The target was a Hedgehog/Intein (Hint) domain-containing protein from Paracoccaceae.

Target sequence: MFGTSAKARQDAHDFDAMLSNAAGHASGVNQSEGIIAGTRIATEMGWRPVEGIVAGDMVMTFDHGPRPVVAVKRMQLWLGSNNCPRHLQPLAVPVGALGNATAMLLLPEQSVLVESDMAEAVFGDPFALIPAAALEGYRGIDRITPHQKVEVVVLEFDRDEVIYANGTGMIHCSSVDAGSLSAMIEPTSAMYEALPLDMARSIVAEMIEEDMLEADYSYAYAAE

Starting binder sequence: DPAELLELLREFARRHPYDRRRSREERNERFRALIEFLEEFGDEDAARYARFQLRRRRDDGYDPDDDELESLPEGDLSPRELARLRRRRRRR

Computed backbone of the complex, before any changes:
């Protein structure tokens, strides 16, 4: 079962199967998100590995304080065969790149909350939700080829939430009923929307420029 | 092209600075201008996102300006509101 075309079919089939399994719980609007196992999440009981979180656990959220997890889904997105598809290749986030105290991994389509001067200037809110893929090239964030299977945990809440990963890495989690008819009529689950990728990349390009400008100021002061 | 979109967003922000001290209708009109700007650029996904932002802000019943936030105890402020105050102080 080890060939490029056979492997590609198996990976696509496995991904489709995981999407089908998740769709029975909610409409599955954000099925491309998932917290890579080993990621530590801020809970009322301290920092816990995401794979140890169960329904009912109180997780610290950015906008609503502690909230109970309503559902937990666990899946394997890539089984460790030879070539990992690019859309499953995690982004490696160095210490401090997103305020994280320890290095972490993000799936490319995992939405993350970032603070941006451009987002404030355009939208009036300095916090922007972007796909992690847009961060490639920012503060040393790069795609990696994983050496072992990619396992994820999806945490779902009664409404969309932003939670803390590995420090102040801020990641989005969907509501349990995201994409349901109820959610479309009553937009309580519409508090968060990720920027489209091109707009997210524009925001990140500005953040990179701001880092370069700040580095120039630091050098100038040291030269005094 | 992200570089072209970045320059368009910079131009929009220069021409239409965001100001919480303007009326809610003036701020909403600014978002309608942003939507038109993005539609003329031909980026329907960005325009859809701007419509989401307009809808969300029209539904928000409480939107204090920076002076009102500074008058409140910090223990009453959300992390977003605290960030607004920290950013304001940095710009002084």

All structures and binding outcomes described here were predicted by computation, and none was measured in an assay.

Trial 1 changed binder Asp45 to Trp and Ala46 to Ser, and the variant was predicted to perform worse than the starting design. Both positions lay in helix 3, beside target Pro196. Trp45 kept that contact and reached target Ala26, while Ser46, like the alanine, only grazed the surface. The binder shifted, and its Leu5 and Leu38 lost contact with target Asp198 and Met199, respectively. The bulky indole may have been hard to accommodate.

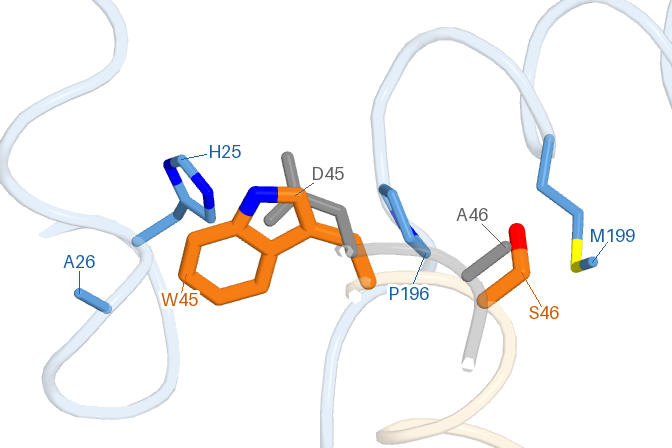
Asp45 to Trp and Ala46 to Ser near target Ala26, Pro196 and Met199, with old side chains in gray, new ones in orange and target residues in blue. These views use one predicted model apiece and draw its polar contacts as dashes; some don't hold up in repeat predictions, and the text doesn't count them.

In trial 2, Arg10 to Tyr with Arg91 to Tyr gave weaker computed binding. In helix 1, Tyr10 still lay against target Met118 but lacked the arginine's salt bridges to Glu206 and Glu209. In helix 5, Tyr91 gave up a salt bridge to target Glu120 for a marginal contact with Asp117. Removing positive charge opposite two acidic patches was the likely cost.

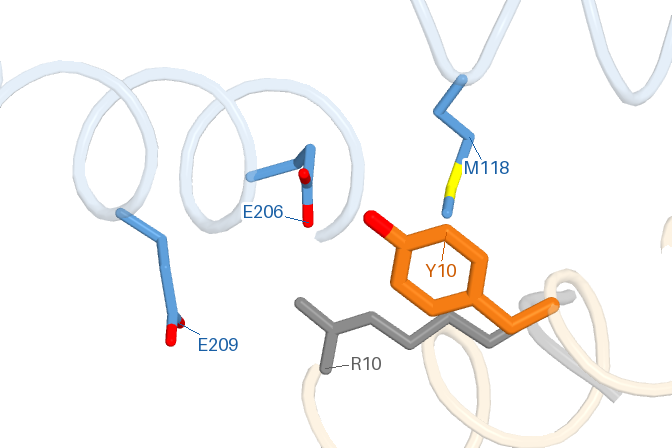
Arg10 to Tyr beside target Met118, Glu206 and Glu209.

Trial 3 paired Asp1 to Ser with Tyr62 to Asp, and predicted binding increased. Neither loop position held a steady contact with the target before or after. Elsewhere, binder Arg90 gained a salt bridge to target Asp117, and binder Phe52 lost contact with target Ala190. The contacts offered no direct explanation for the gain. Both edits were carried forward as the running best.

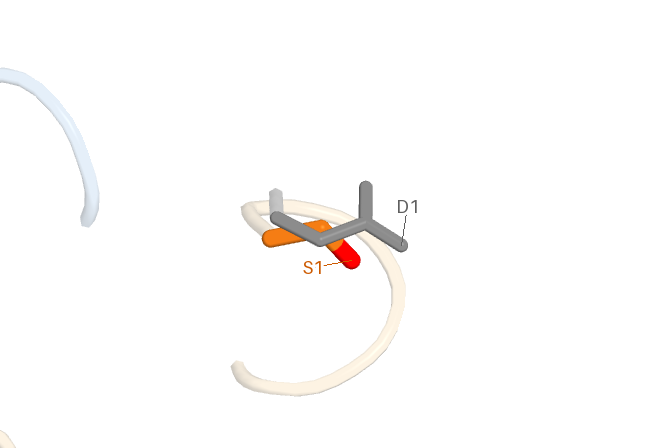
Asp1 to Ser, with no target residue close enough to be drawn.

The trial 4 mutant, Arg20 to Lys with Pro79 to Val, was predicted to have reduced affinity. Binder Arg20 had donated a hydrogen bond from its loop to the backbone of target Gly124, whereas the shorter lysine found no steady partner. Val79 rested on target Phe62 as the proline had. Binder Tyr18 and Gln53 also lost contact with target Phe123, so the cause could not be assigned to one change.

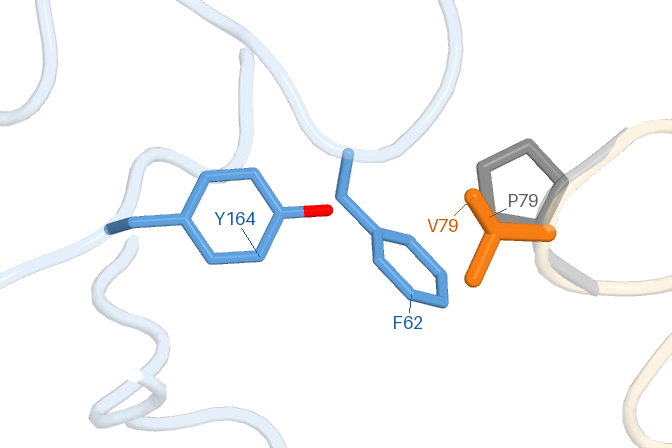
Pro79 to Val near target Phe62 and Tyr164.

With Gln53 to Leu and Ala83 to Glu, the trial 5 variant was predicted to perform far worse than the running best. Leu53 preserved the glutamine's contact with target Phe123. Glu83 retained the alanine's contact with target Phe127 but brought a carboxylate up against target Glu115. Repulsion between the two acids was a plausible cause, although losing the polar amide at position 53 may also have mattered.

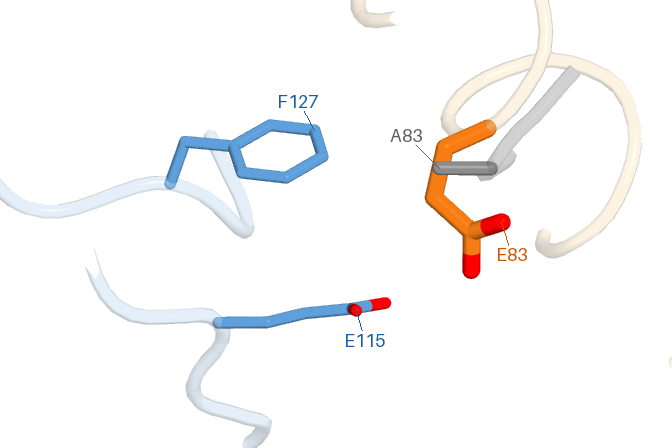
Ala83 to Glu beside target Glu115 and Phe127.

Computed binding was much weaker in trial 6, which changed Tyr18 to Met and Arg20 to Ser. The original loop residues had lain against target Phe123 and Gly124, with Arg20 hydrogen-bonded to the Gly124 backbone. The variant adopted a different pose, in which Met18 met target Phe123 and Met191 while Ser20 only brushed Ser189 and Met191. This suggested that the original loop helped orient the binder.

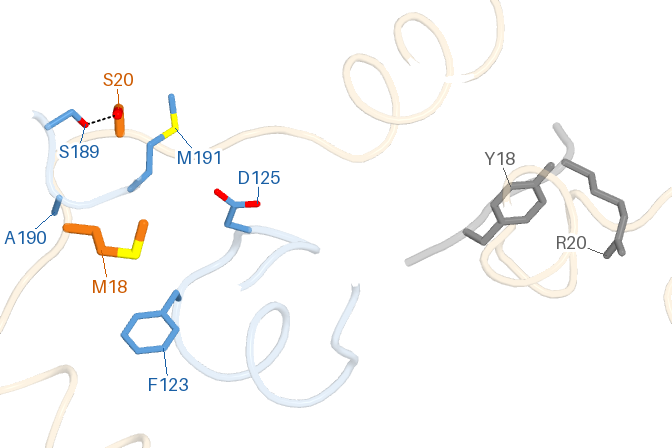
Tyr18 to Met and Arg20 to Ser near target Phe123, Ser189 and Met191, with the old binder laid onto the new pose.

Trial 7 combined Leu5 to Val with Asp45 to Glu, and predicted binding decreased. Leu5, in helix 1, had spanned target Asp198, Met199 and Ser202, but the shorter valine reached only the last two. Glu45 stayed on target Pro196, and its extra methylene placed its negative charge near target Asp198. Reduced packing and added repulsion could each have contributed.

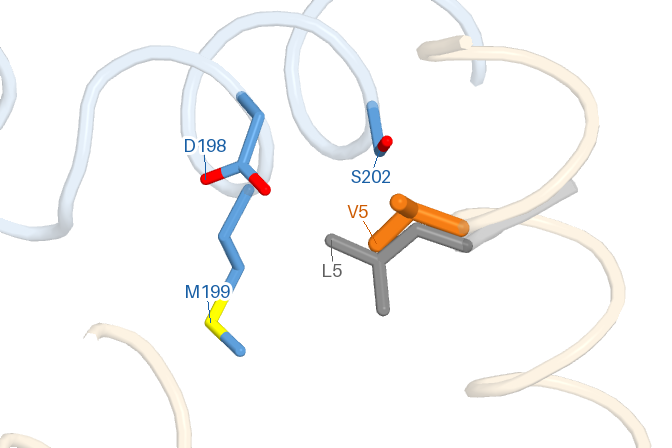
Leu5 to Val beside target Asp198, Met199 and Ser202.

In trial 8, Leu5 to Tyr with Arg10 to Leu was modelled as strongly affinity-reducing. Despite its size, Tyr5 kept only target Met199 among the leucine's partners. Leu10 lost the salt bridges to target Glu206 and Glu209 and scarcely reached Met118. Binder Leu9 gained contacts with both target methionines, but this extra hydrophobic packing apparently did not compensate.

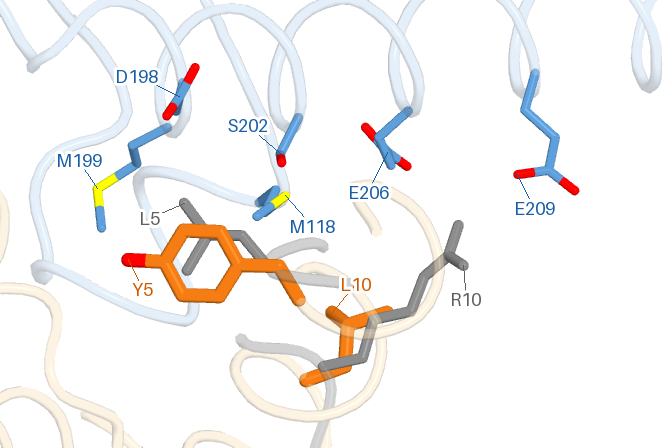
Leu5 to Tyr and Arg10 to Leu near target Met118, Met199, Glu206 and Glu209.

The trial 9 variant, Phe52 to Val with Arg90 to Trp, was expected to perform worse than the running best. The ring of binder Phe52 had covered target Tyr192 and Glu193, whereas the small valine hardly reached Glu193. Trp90 made no steady contact in place of the arginine's salt bridge to target Asp117. Lost packing from helix 3 was a reasonable explanation, though the edits were not tested separately.

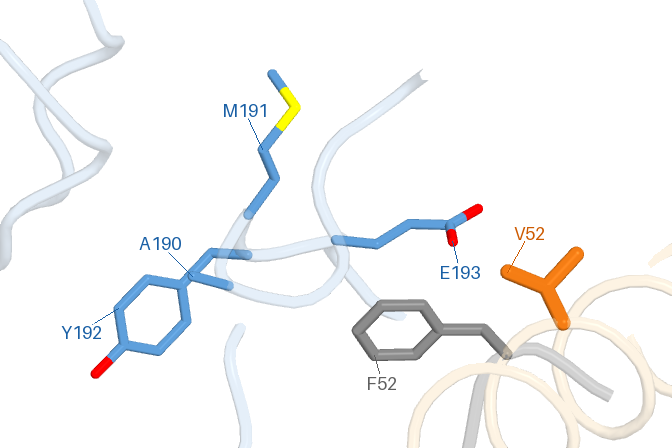
Phe52 to Val beside target Ala190, Met191, Tyr192 and Glu193.

For Asp45 to Glu with Arg86 to Phe, in trial 10, the computed result was weaker binding. Glu45 again kept its contact with target Pro196 while approaching the like charge of Asp198. Phe86 lost the arginine's salt bridge to target Glu115 and found no replacement. Both edits probably worsened the charge match to an acidic surface, even though binder Arg91 gained a salt bridge to target Asp117.

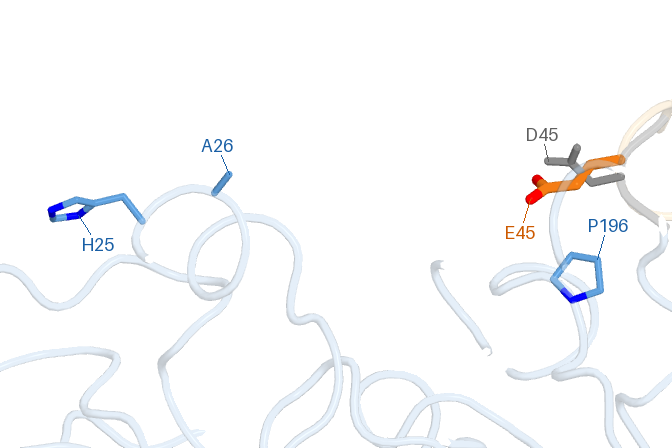
Asp45 to Glu near target His25, Ala26 and Pro196.

Trial 11 changed Arg56 to Trp and Arg90 to Lys, and the predicted effect was an increase in binding. Both salt bridges made by these arginines, to target Asp125 and Asp117 respectively, were lost, and Lys90 had no steady partner. Trp56, however, settled against target Glu186 and Pro187. Nearby, binder Phe52 exchanged target Tyr192 for Pro187 and Ala190, while binder Phe12 gained contact with target Val122. Aromatic rings pack well against proline, so this new patch was the likeliest source of the gain, although Trp56 was not tested alone. Both edits joined the running best.

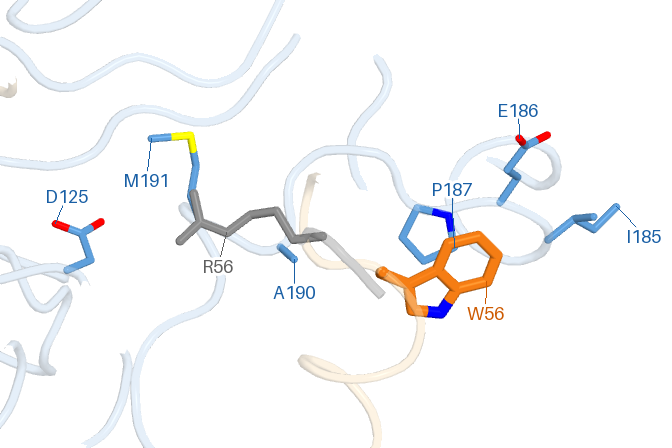
Arg56 to Trp near target Asp125, Glu186 and Pro187.

The trial 12 mutant, Leu9 to Phe with Arg10 to Tyr, had greatly reduced predicted affinity. Binder Leu9 had rested on target Val122, and Arg10 had lain along target Met118 while pairing with Glu209. The pose shifted, and neither new ring held a steady contact. Because Tyr10 had stayed on Met118 in trial 2, crowding by Phe9 may have compounded the loss of charge.

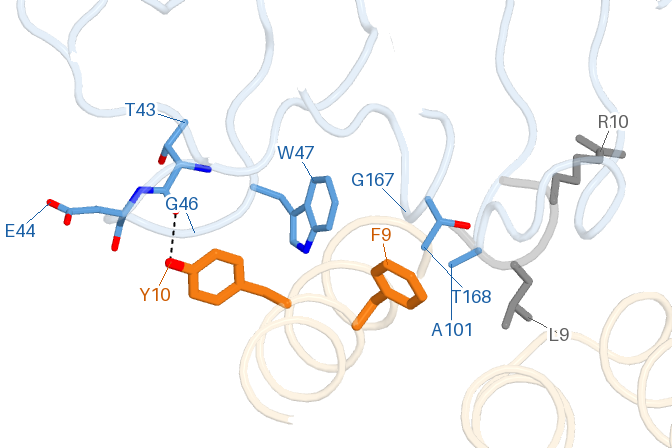
Leu9 to Phe and Arg10 to Tyr, with target Thr43, Glu44, Trp47 and Ala101 drawn and the old binder laid onto the new pose.

In trial 13, the variant with Leu5 to Met and Arg87 to Val was predicted to perform far below the running best. Met5 kept target Met199 and Ser202 but, like the earlier replacements, lost Asp198. Binder Arg87 had formed salt bridges with target Glu115, Asp117 and Glu120 and had lain against Pro126. Valine retained none of this, and the binder shifted. Leaving that acidic cluster without its central partner probably accounted for much of the decline.

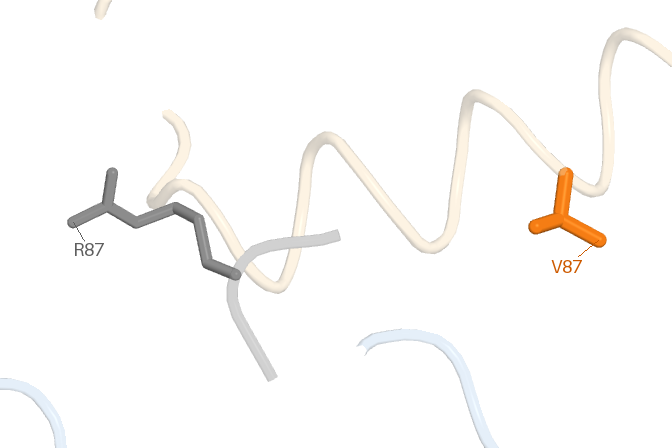
Arg87 to Val, with the old binder laid onto the new pose and no target residue close enough to be drawn.

Much weaker binding was computed in trial 14 for Gln53 to Phe with Arg80 to Ile. In the running best, binder Gln53 hydrogen-bonded to the backbone of target Ala190; Phe53 could not, and lay against target Phe123 instead. Arg80 had paired with target Asp63 and Asp125 while contacting Phe62, Phe127 and Met191. In the shifted pose, Ile80 merely grazed target Glu193. A short hydrocarbon seemed a poor substitute for arginine's combination of reach and charge.

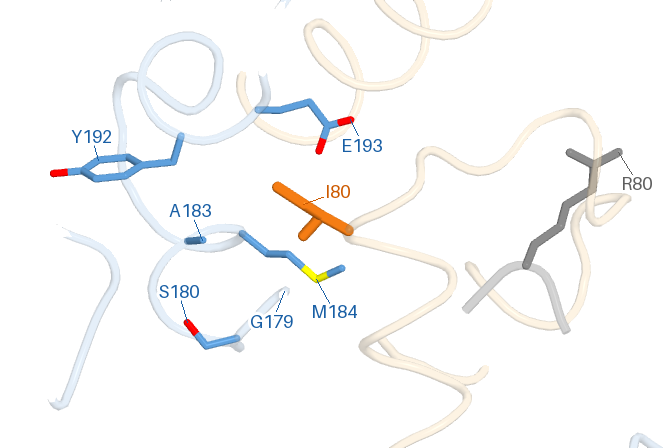
Arg80 to Ile near target Met184, Tyr192 and Glu193, with the old binder laid onto the new pose.

Trial 15 introduced Pro2 to Asp and Asp43 to His, and predicted binding was essentially unchanged. Asp2 preserved the proline's contact with target Arg201 and the backbone hydrogen bond to Ser202, and added a salt bridge to Arg201. His43 removed a negative charge near target Asp198. These apparent benefits may have been offset as binder Leu5 and Leu34 lost contact with target Ser202 and Phe123, respectively. The edits were not retained.

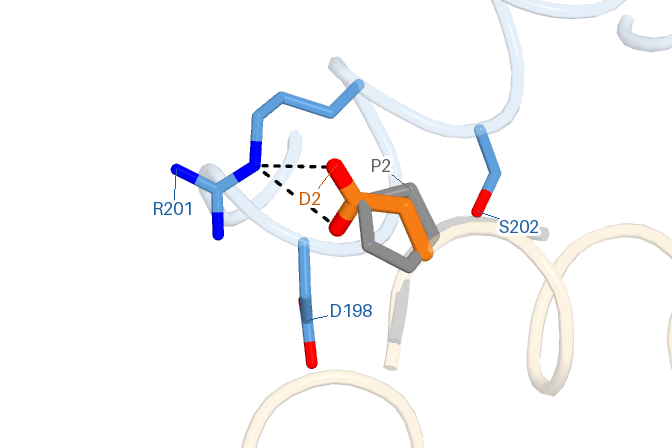
Pro2 to Asp beside target Asp198, Arg201 and Ser202.

In trial 16, Tyr49 to His with Arg80 to Phe was predicted to be strongly affinity-reducing. Binder Tyr49 had covered target Phe123 and the loop from Glu193 to Pro196, and the smaller histidine lost Phe123 and Ala194. The pose shifted, and Phe80 lay against target Gln10, Ala12 and Phe15, away from the arginine's acidic partners. As in trial 14, a neutral residue at position 80 appeared unable to hold helix 5 in place.

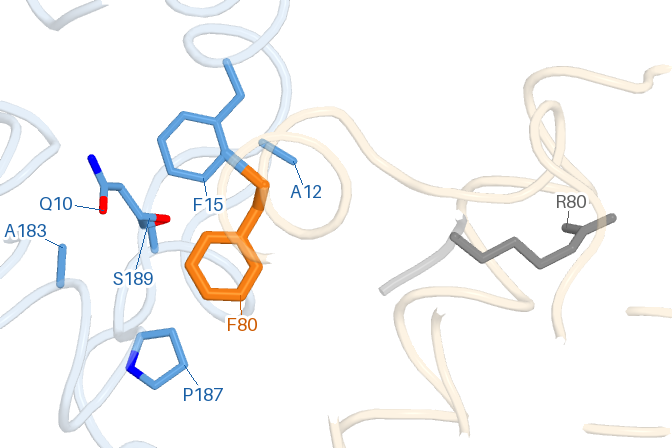
Arg80 to Phe near target Gln10, Ala12 and Phe15, with the old binder laid onto the new pose.

The best design overall was the trial 11 variant, which carried Asp1 to Ser, Arg56 to Trp, Tyr62 to Asp and Arg90 to Lys. It was predicted to bind better than the starting design, and its interface was modelled with confidence.

Final binder sequence: SPAELLELLREFARRHPYDRRRSREERNERFRALIEFLEEFGDEDAARYARFQLRWRRDDGDDPDDDELESLPEGDLSPRELARLRRRRKRR

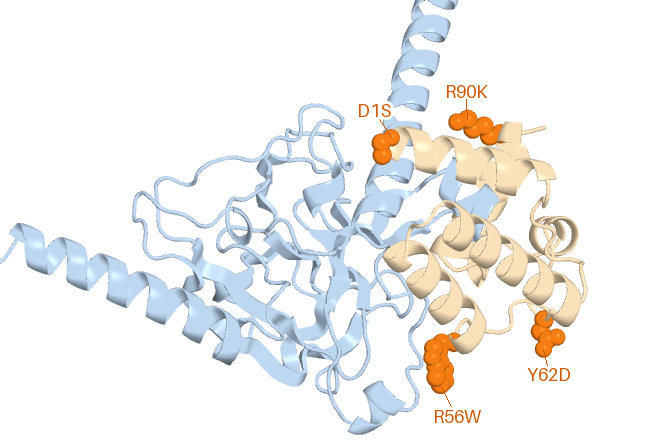
The final complex, with the target in pale blue, the binder in pale orange and side chains that differ from the start as orange spheres.

Because every trial paired two edits, preferences at single positions remained inferences. The predictions favored a binder that combined hydrophobic packing with well-placed positive charge. Binder Leu5 and Leu9 suited target Met199 and Val122, while binder Phe31, Leu34 and Tyr49 surrounded target Phe123. On helix 3, large aromatic side chains were favored at positions 49, 52 and 56, along the target loop from Glu186 to Pro196, with a polar glutamine at 53.

Arginine was favored at binder position 80, facing target Asp63 and Asp125, at 87, facing Glu115, Asp117 and Glu120, and at 10, facing Glu209. Binder Arg86 and Arg91 appeared to add support, whereas the salt bridges from positions 56 and 90 could be given up. The predictions disfavored neutral replacements for the anchoring arginines, an acid at binder position 83, larger side chains at 9 or 45, substitutes for Leu5, and replacement of the loop residues Tyr18 and Arg20.